How can a nanobody grip a largely helical surface where flexible methionines and small hydrophobic side chains lie among polar groups? It must bury the greasy atoms without stranding the polar ones. The target is an SCP2 sterol-binding domain-containing protein from Myxococcia.

Target sequence: MVKTVQEAFDAMPAAFQPQEARGLTVAYQFEISGEGGGEWYVDVRDGALTVARGRHPKPDVVFRATAENYLGIATGRINNAMAAVTGKIKIEGSMLTAMKLQKIFKR

Starting nanobody: EVQLVESGGGLVQPGGSLRLSCAASGYTISDYVNGWYRQAPGKGREFVAAILSGYPPEYADSVKGRFTISRDNSKNTVYLQMNSLRAEDTAVYYCAAIHSSGTFLFYWGQGTQVTVSS

Computed backbone of the complex, before any changes:
């Protein structure tokens, strides 16, 4: 069970669906505030995945949330659409590109 | 075609009440997050309230305890009951809908003006 933000990112490689990422080159930056937060990025290059702590030099999309809200989203306690509507997750960059994240990782 | 039509806005004195309605067509409101936003002159659009089947309603801190979002599935309509209105509540109020699957595609109504003034 995912209990920390770091554990949520550590779980991403196992959820990755390379076939959904064919032809996709995209970088997602996560700026997670509060205790247990930090910076992570997810870089996808034609089916190859990198998940790392820190800042990507040129992210296509930046997600911002508190650690508590991010964990709620990651565990399914908070509905993704409700999180976006209520501002519990803020999305900077292309919304179409942000939506692709949902396809490339298993629910 | 998804359409959202707001009604119920108007002029009201501080401390008064209004009830906004959002009549939805082209979708079933229970499958969507339905919400209210507002925009004061010269300001950005800000979240007010949202409702999703199976989840508690959500409110902006500035309206908690004063505003109540609700829905009537038989009329495919979402409501915002606004009590204890204040001057800072003056804005155009928009209803919005987004599919609960998280596609991030918002549908917006045309807006209804709420003015709170002595």
């Amino acid at each position: 069970m995912v209990k920390t933000v770091q554990e949520a990112f550590d779980a991403m490689p196992a959820a990755f669906q390379p076939q959904e990422a064919r032809g996709l080159t995209v970088a997602y930056q996560f700026e997670i505030s509060g205790e247990g937060g930090g910076e992570w990025y997810v870089d996808v290059r034609d089916g190859a995945l990198t998940v790392a702590r820190g800042r990507h030099p040129k992210p296509d999309v930046v997600f911002r949330a508190t650690a508590e809200n991010y964990l709620g989203i990651a565990t399914g306690r908070i509905n993704n659409a409700m999180a976006a509507v209520t501002g519990k997750i803020k999305i900077e960059g292309s919304m179409l590109t942000a939506m692709k994240l949902q396809k490339i990782f298993k629910r | 075609e998804v359409q959202l039509v707001e009604s119920g806005g108007g002029l009201v004195q501080p401390g008064g009440s209004l009830r906004l309605s959002c009549a939805a067509s082209g979708y079933t409101i229970s499958d969507y997050v339905n919400g209210w936003y507002r925009q004061a002159p010269g300001k950005g659009r800000e979240f007010v309230a949202a409702i999703l089947s199976g989840y508690p309603p959500e409110y902006a801190d500035s309206v908690k305890g004063r505003f109540t979002i609700s829905r009537d599935n038989s009329k495919n309509t979402v409501y915002l009951q606004m009590n204890s209105l204040r001057a800072e509540d003056t804005a155009v109020y928009y209803c919005a809908a987004i599919h609960s699957s998280g596609t991030f595609l918002f549908y917006w109504g045309q807006g209804t003006q709420v003015t709170v003034s002595s």

Every structure and outcome here is computed, with verdicts resting on predicted interface scores rather than measured affinities. Numbering is sequential along each chain, not by an antibody scheme. Each round makes substitutions in the best binder so far, the incumbent. The first incumbent has no reliable pose on the target.

## Round 1

Problem: Do Ala50Gly in CDR2 and Gly102Phe in CDR3 help?

Solution: The pair is inferior by the score and is dropped. Neither design docks convincingly, so contacts cannot say why.

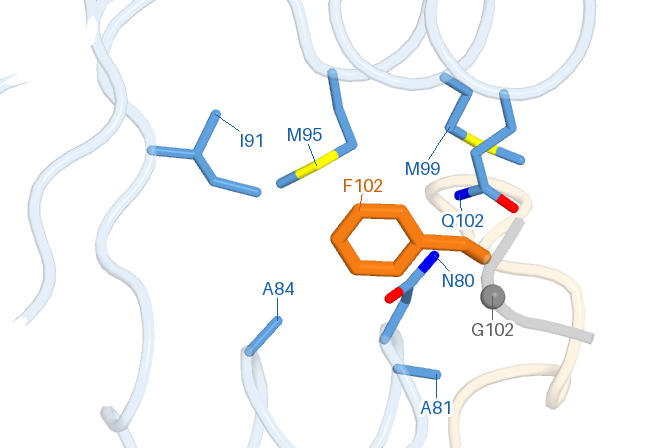
Gly102Phe near target Asn80, Met95 and Gln102, with the old side chain gray, the new orange and target residues blue. Each close-up shows one of several predicted models, with close polar atoms joined by dashes; only those that persist from model to model count as bonds in the text.

## Round 2

Problem: What follows from Ile98Val and Leu105Ile in CDR3?

Solution: Predicted binding is far stronger, and both are kept. A defined pose appears, with Val98 against target Ala81 and Val85, while Ile105 makes no persistent contact. The shorter valine may fit this hydrophobic patch better, though neither substitution is tested alone.

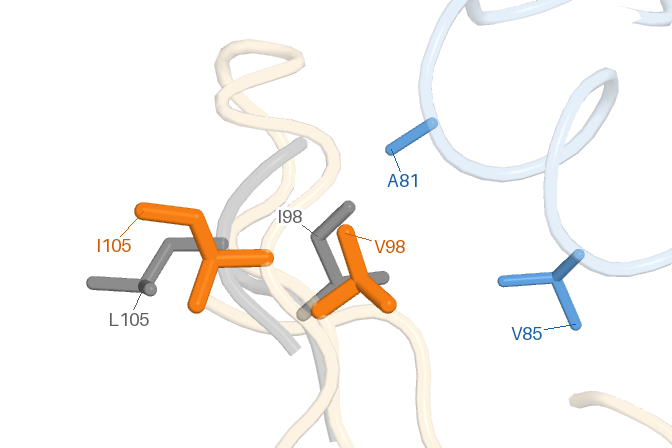
Ile98Val and Leu105Ile, with target Ala81 and Val85.

## Round 3

Problem: How do Glu58Leu, Ser101Thr and Phe104Tyr fare?

Solution: They bring a large predicted loss and an uncertain pose. In the incumbent, Glu58 forms a salt bridge with target Lys88, Ser101 grazes target Gln102, and Phe104 covers a mostly hydrophobic patch. Leucine cannot pair with a charge, which is one plausible cause.

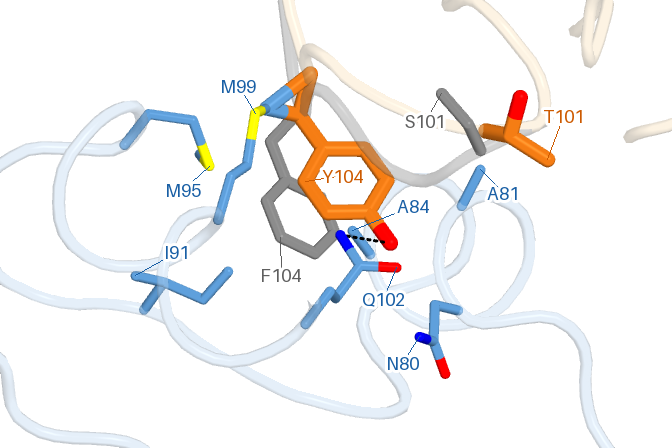
Phe104Tyr and Ser101Thr near target Asn80, Ile91 and Gln102.

## Round 4

Problem: What about Ala50Leu, Glu58Asp and Ser100His?

Solution: The calculation strongly disfavors them and finds no dependable pose. Previously, Ala50 meets target Met82, and Ser100 makes a backbone hydrogen bond to target Asn79. Larger residues may crowd these spots, and the shorter aspartate may fall short of target Lys88.

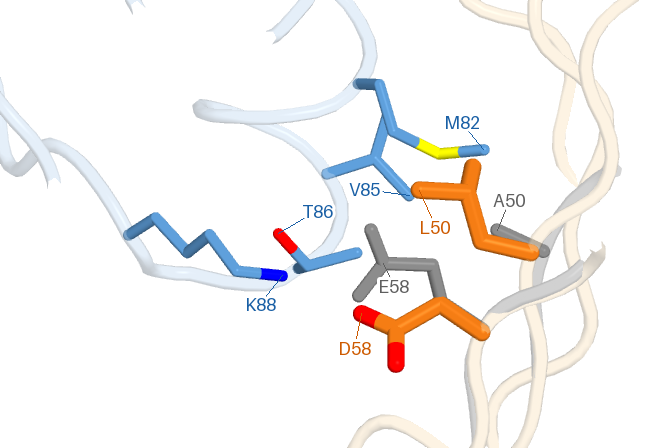
Glu58Asp and Ala50Leu laid onto the incumbent's pose, beside target Met82 and Lys88.

## Round 5

Problem: How does CDR3 take Val98Leu, Ser100Pro and Gly102Ala?

Solution: These are predicted to destabilize the complex greatly, leaving its geometry unresolved. The incumbent's Ser100 and Gly102 make backbone hydrogen bonds to target Asn79 and Gln102, respectively. Proline and alanine may restrict the loop shape those bonds need, while leucine may crowd target Ala81 and Val85.

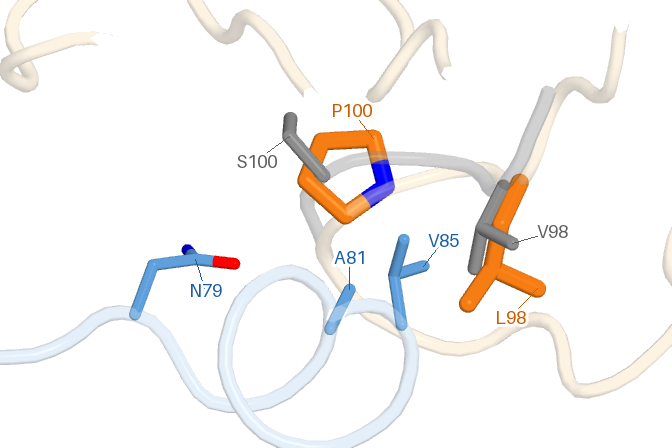
Val98Leu and Ser100Pro near target Asn79, Ala81 and Val85.

## Round 6

Problem: Do Asn34His, Ser53Lys and Phe104Tyr help?

Solution: Yes, the variant is superior by the score and becomes the incumbent. Binder positions 34 and 53 lack steady contacts before and after. Tyr104 keeps the ring's packing with target Asn80, Ala84 and Ile91, trading Met95 for Ala98, and binder Phe106 gains target Ala84. A hydroxyl may suit this partly polar patch, but its contribution is not isolated.

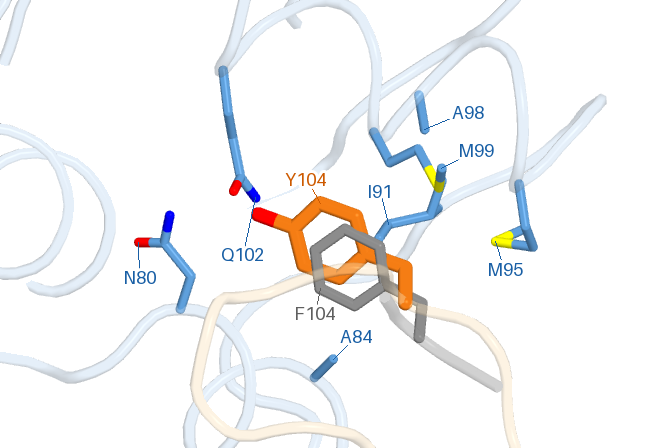
Phe104Tyr among target Asn80, Ala84, Ile91 and Ala98.

## Round 7

Problem: What comes of Ser101Thr with Tyr104Met?

Solution: Predicted binding is weaker. Thr101 loses serine's faint touch on target Gln102. Met104 retains target Asn80 but exchanges Ala84, Ile91 and Ala98 for Ala81, Met95 and Met99. A flexible chain probably fills this space less well than a ring.

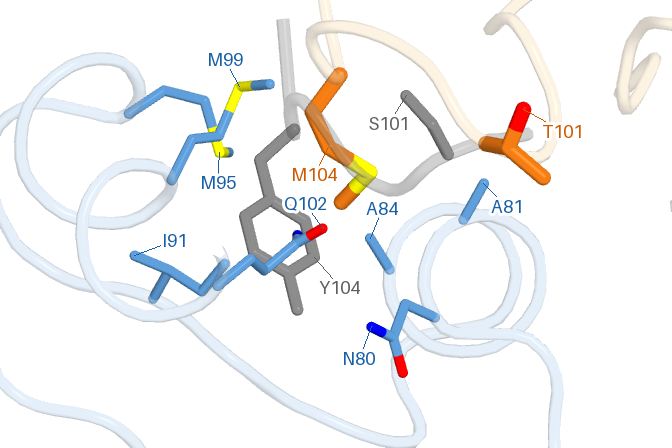
Tyr104Met and Ser101Thr near target Asn80, Met95 and Gln102.

## Round 8

Problem: How do Gly102Asp and Phe106His compare with the incumbent?

Solution: They are far inferior by the score, with no trustworthy pose. Aspartate may disturb glycine's backbone bond to target Gln102, and polar histidine may poorly replace phenylalanine against target Ala84 and Val85.

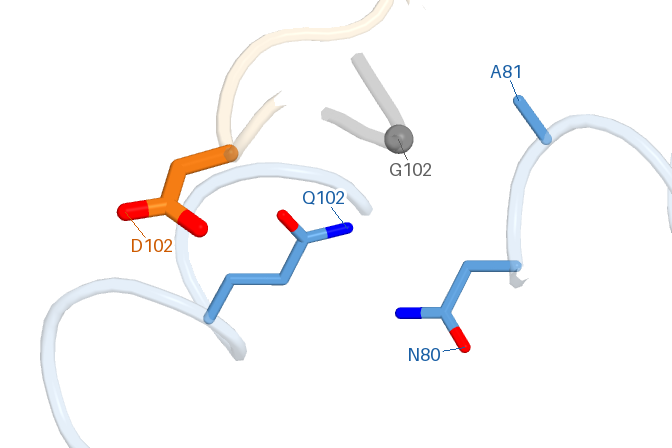
Gly102Asp laid onto the incumbent's pose, near target Asn80, Ala81 and Gln102.

## Round 9

Problem: What do Val33Ile and Gly35His do in CDR1?

Solution: A large predicted loss follows, and docking becomes uncertain. The incumbent's Val33 nestles against target Ala81, Met82 and Val85, and its Gly35 skims that same valine. There may be no room for extra bulk.

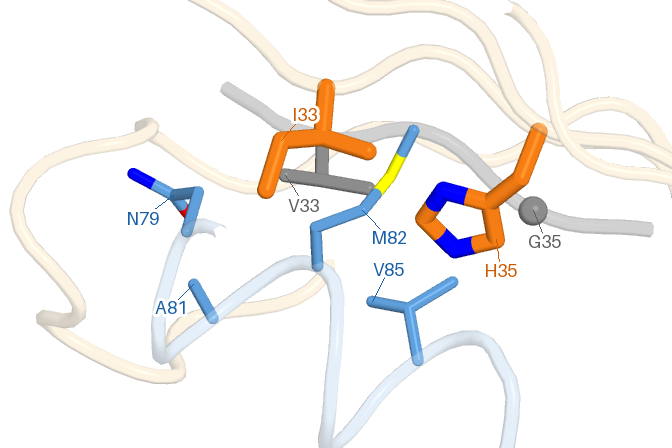
Val33Ile and Gly35His beside target Ala81, Met82 and Val85.

## Round 10

Problem: What about Ser100Ala with Thr103Ser?

Solution: The pair is predicted to stabilize the complex and is carried forward. Ala100 preserves the backbone bond to target Asn79, which needs no hydroxyl. Ser103 only brushes target Ala81 and Met99, where threonine packed against the latter, while binder Tyr104 gains target Met95 and Met99. Trimming the loop may let the ring settle closer.

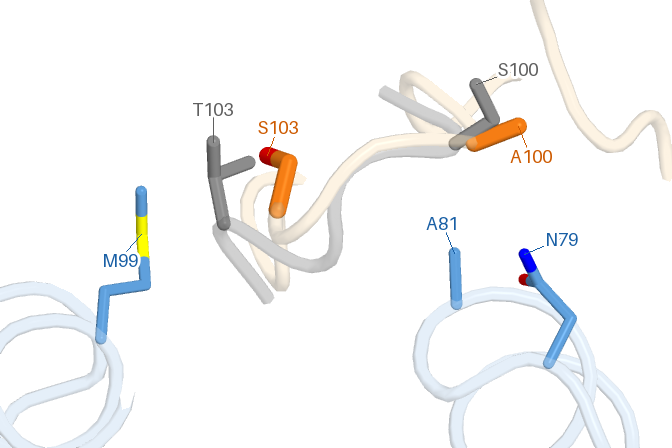
Ser100Ala and Thr103Ser near target Asn79, Ala81 and Met99.

## Round 11

Problem: Do Tyr55Leu and His99Phe help?

Solution: No, predicted binding is far weaker, and no clear pose remains. Beforehand, Tyr55 rests on target Asn79 and His99 grazes target Ala81. These modest contacts do not explain so large a drop.

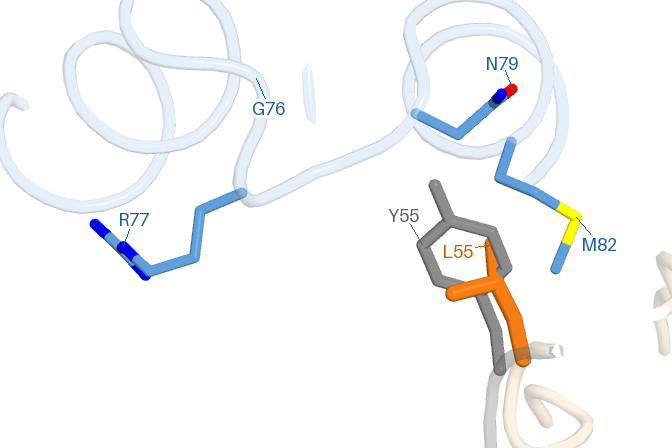
Tyr55Leu near target Arg77, Asn79 and Met82.

## Round 12

Problem: How do Tyr55Phe and Ala100Val fare?

Solution: They are heavily disfavored by the calculation. Both new residues merely brush target Asn79, giving up packing and a backbone bond, respectively. Binder Tyr104 also loses a hydrogen bond to target Asn80 and contact with target Met99. Branched valine may displace the loop.

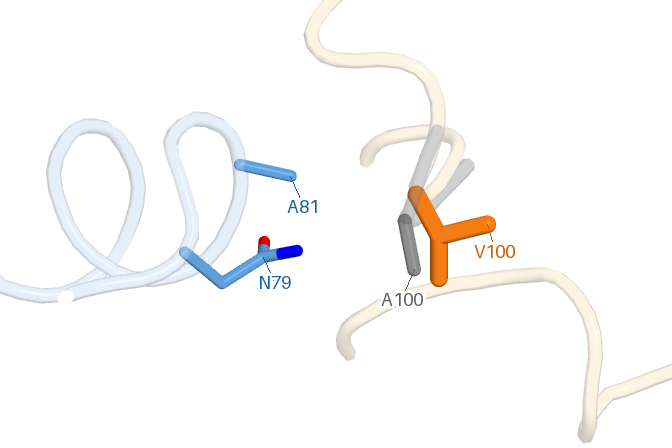
Ala100Val beside target Asn79 and Ala81.

## Round 13

Problem: What follows from Glu58Gln and Tyr104Gly?

Solution: The predicted loss is large. Gln58 turns the salt bridge with target Lys88 into a hydrogen bond, and Gly104 reduces the ring's broad contacts to a trace on target Met99. Binder Leu52 and Val98 lose packing too, suggesting that the wider interface loosens.

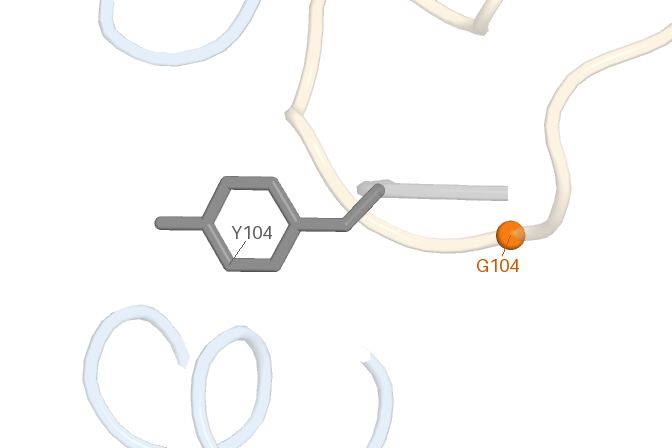
Tyr104Gly, with the old binder laid onto the new pose.

## Round 14

Problem: What happens when Ser30Asp accompanies Tyr55Leu and His99Phe?

Solution: The result is a predicted gain and a new incumbent. Position 30 still makes no steady contact, and Phe99 grazes target Ala81 as histidine did. Leu55 lets go of target Asn79, and binder Leu52 of target Met82. Only Ser30Asp separates this variant from round 11, so it accounts for the reversal, although the contacts do not show how.

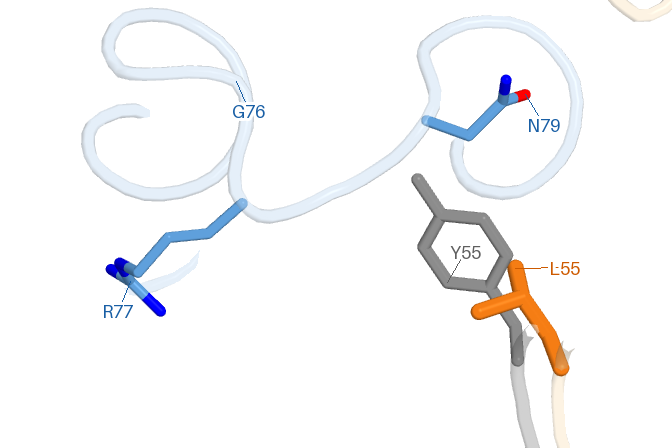
Tyr55Leu with target Gly76, Arg77 and Asn79.

## Round 15

Problem: How does CDR3 take Phe99Val, Gly102Asn and Ile105Trp?

Solution: The variant is far inferior by the score and cannot be placed reliably. The incumbent's Ile105 now lies against target Met95 and Met99, where tryptophan may be too bulky. Asparagine may also upset the backbone bond to target Gln102.

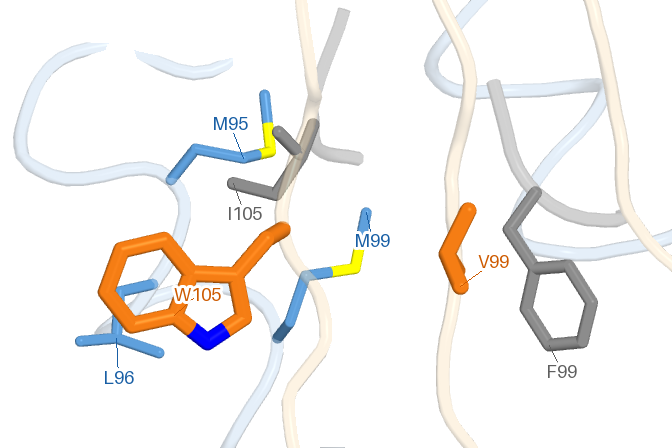
Ile105Trp and Phe99Val, with target Met95, Leu96 and Met99.

## Round 16

Problem: What about Glu58Gln, Val98Ile and Tyr104Leu?

Solution: They are predicted to destabilize the complex severely, with no settled pose. The binder loses its charge facing target Lys88, gains bulk beside target Val85 and gives up the ring that hydrogen-bonds to target Asn80. Any of these could contribute.

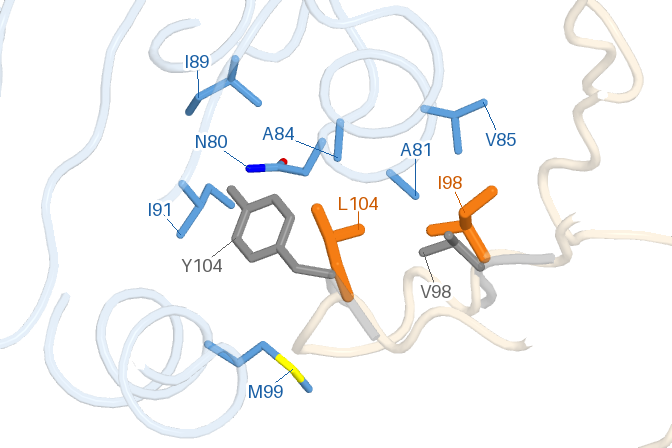
Tyr104Leu and Val98Ile laid onto the incumbent's pose, near target Asn80, Val85 and Ile91.

## Round 17

Problem: Do Gly35Tyr and Tyr104Val help?

Solution: Predicted binding is much weaker, and the pose is doubtful. Tyr35 may collide with target Val85, while Val104 seems too short to span target Asn80, Ile91 and Met99 as tyrosine does.

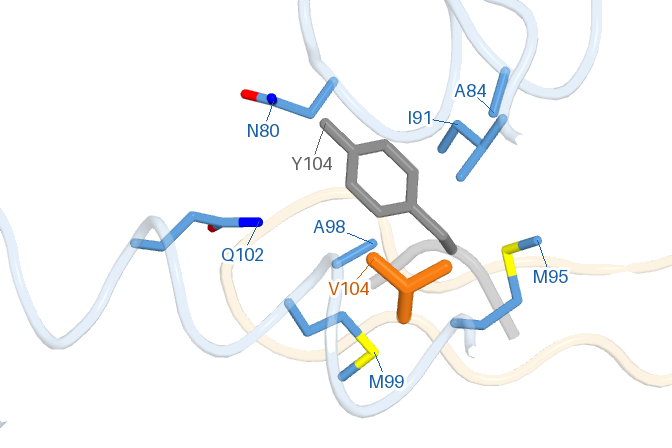
Tyr104Val laid onto the incumbent's pose, among target Asn80, Ile91 and Met99.

## Round 18

Problem: What comes of Leu52Ala with Ala100Val?

Solution: The calculation strongly disfavors the pair and yields no convincing pose. Both original residues engage target Asn79, Leu52 by packing and Ala100 by a backbone bond. Valine again looks suspect, though it is never tested alone.

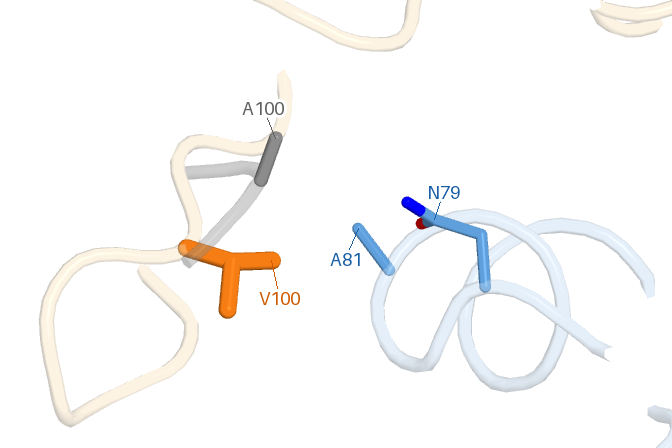
Ala100Val near target Asn79 and Ala81.

## What this target wants

The best design overall comes from round 14 and also carries the substitutions of rounds 2, 6 and 10. It is far superior to the start by the score, with a confidently predicted interface.

Final nanobody: EVQLVESGGGLVQPGGSLRLSCAASGYTIDDYVHGWYRQAPGKGREFVAAILKGLPPEYADSVKGRFTISRDNSKNTVYLQMNSLRAEDTAVYYCAAVFASGSYIFYWGQGTQVTVSS

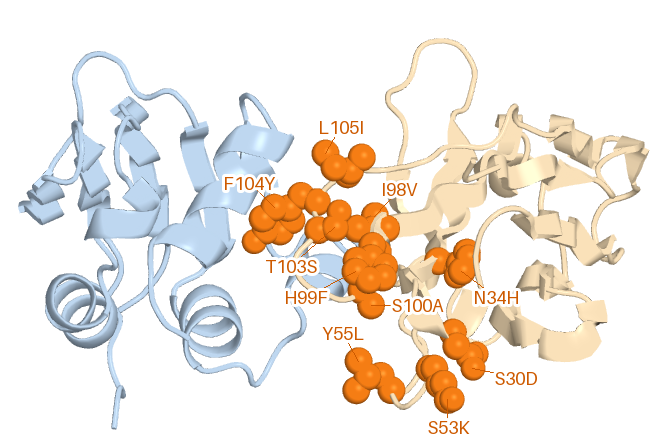
The final complex, target pale blue and binder pale orange, with side chains that differ from the start as orange spheres.

The predictions favor compact hydrophobic residues over target Ala81, Met82 and Val85, supplied by binder Val33, Ala50 and Val98. Binder Phe106 and framework Tyr37 and Phe47 add rings around target Val85, with Tyr37 hydrogen-bonding to its backbone. Binder Tyr104 bonds to target Asn80 while covering Ala84, Ile91, Met95, Ala98 and Met99, and binder Ile105 shares those two methionines.

At the polar edges, the predictions favor binder Glu58 opposite target Lys88, binder Leu52 against target Asn79, and small binder residues, Ala100 and Gly102, making backbone bonds to target Asn79 and Gln102.

They disfavor variants that enlarge binder positions 33, 35, 50, 98 or 102, put valine at 100, replace Glu58 or remove the ring at 104. Because substitutions come in groups, these individual preferences remain inferences.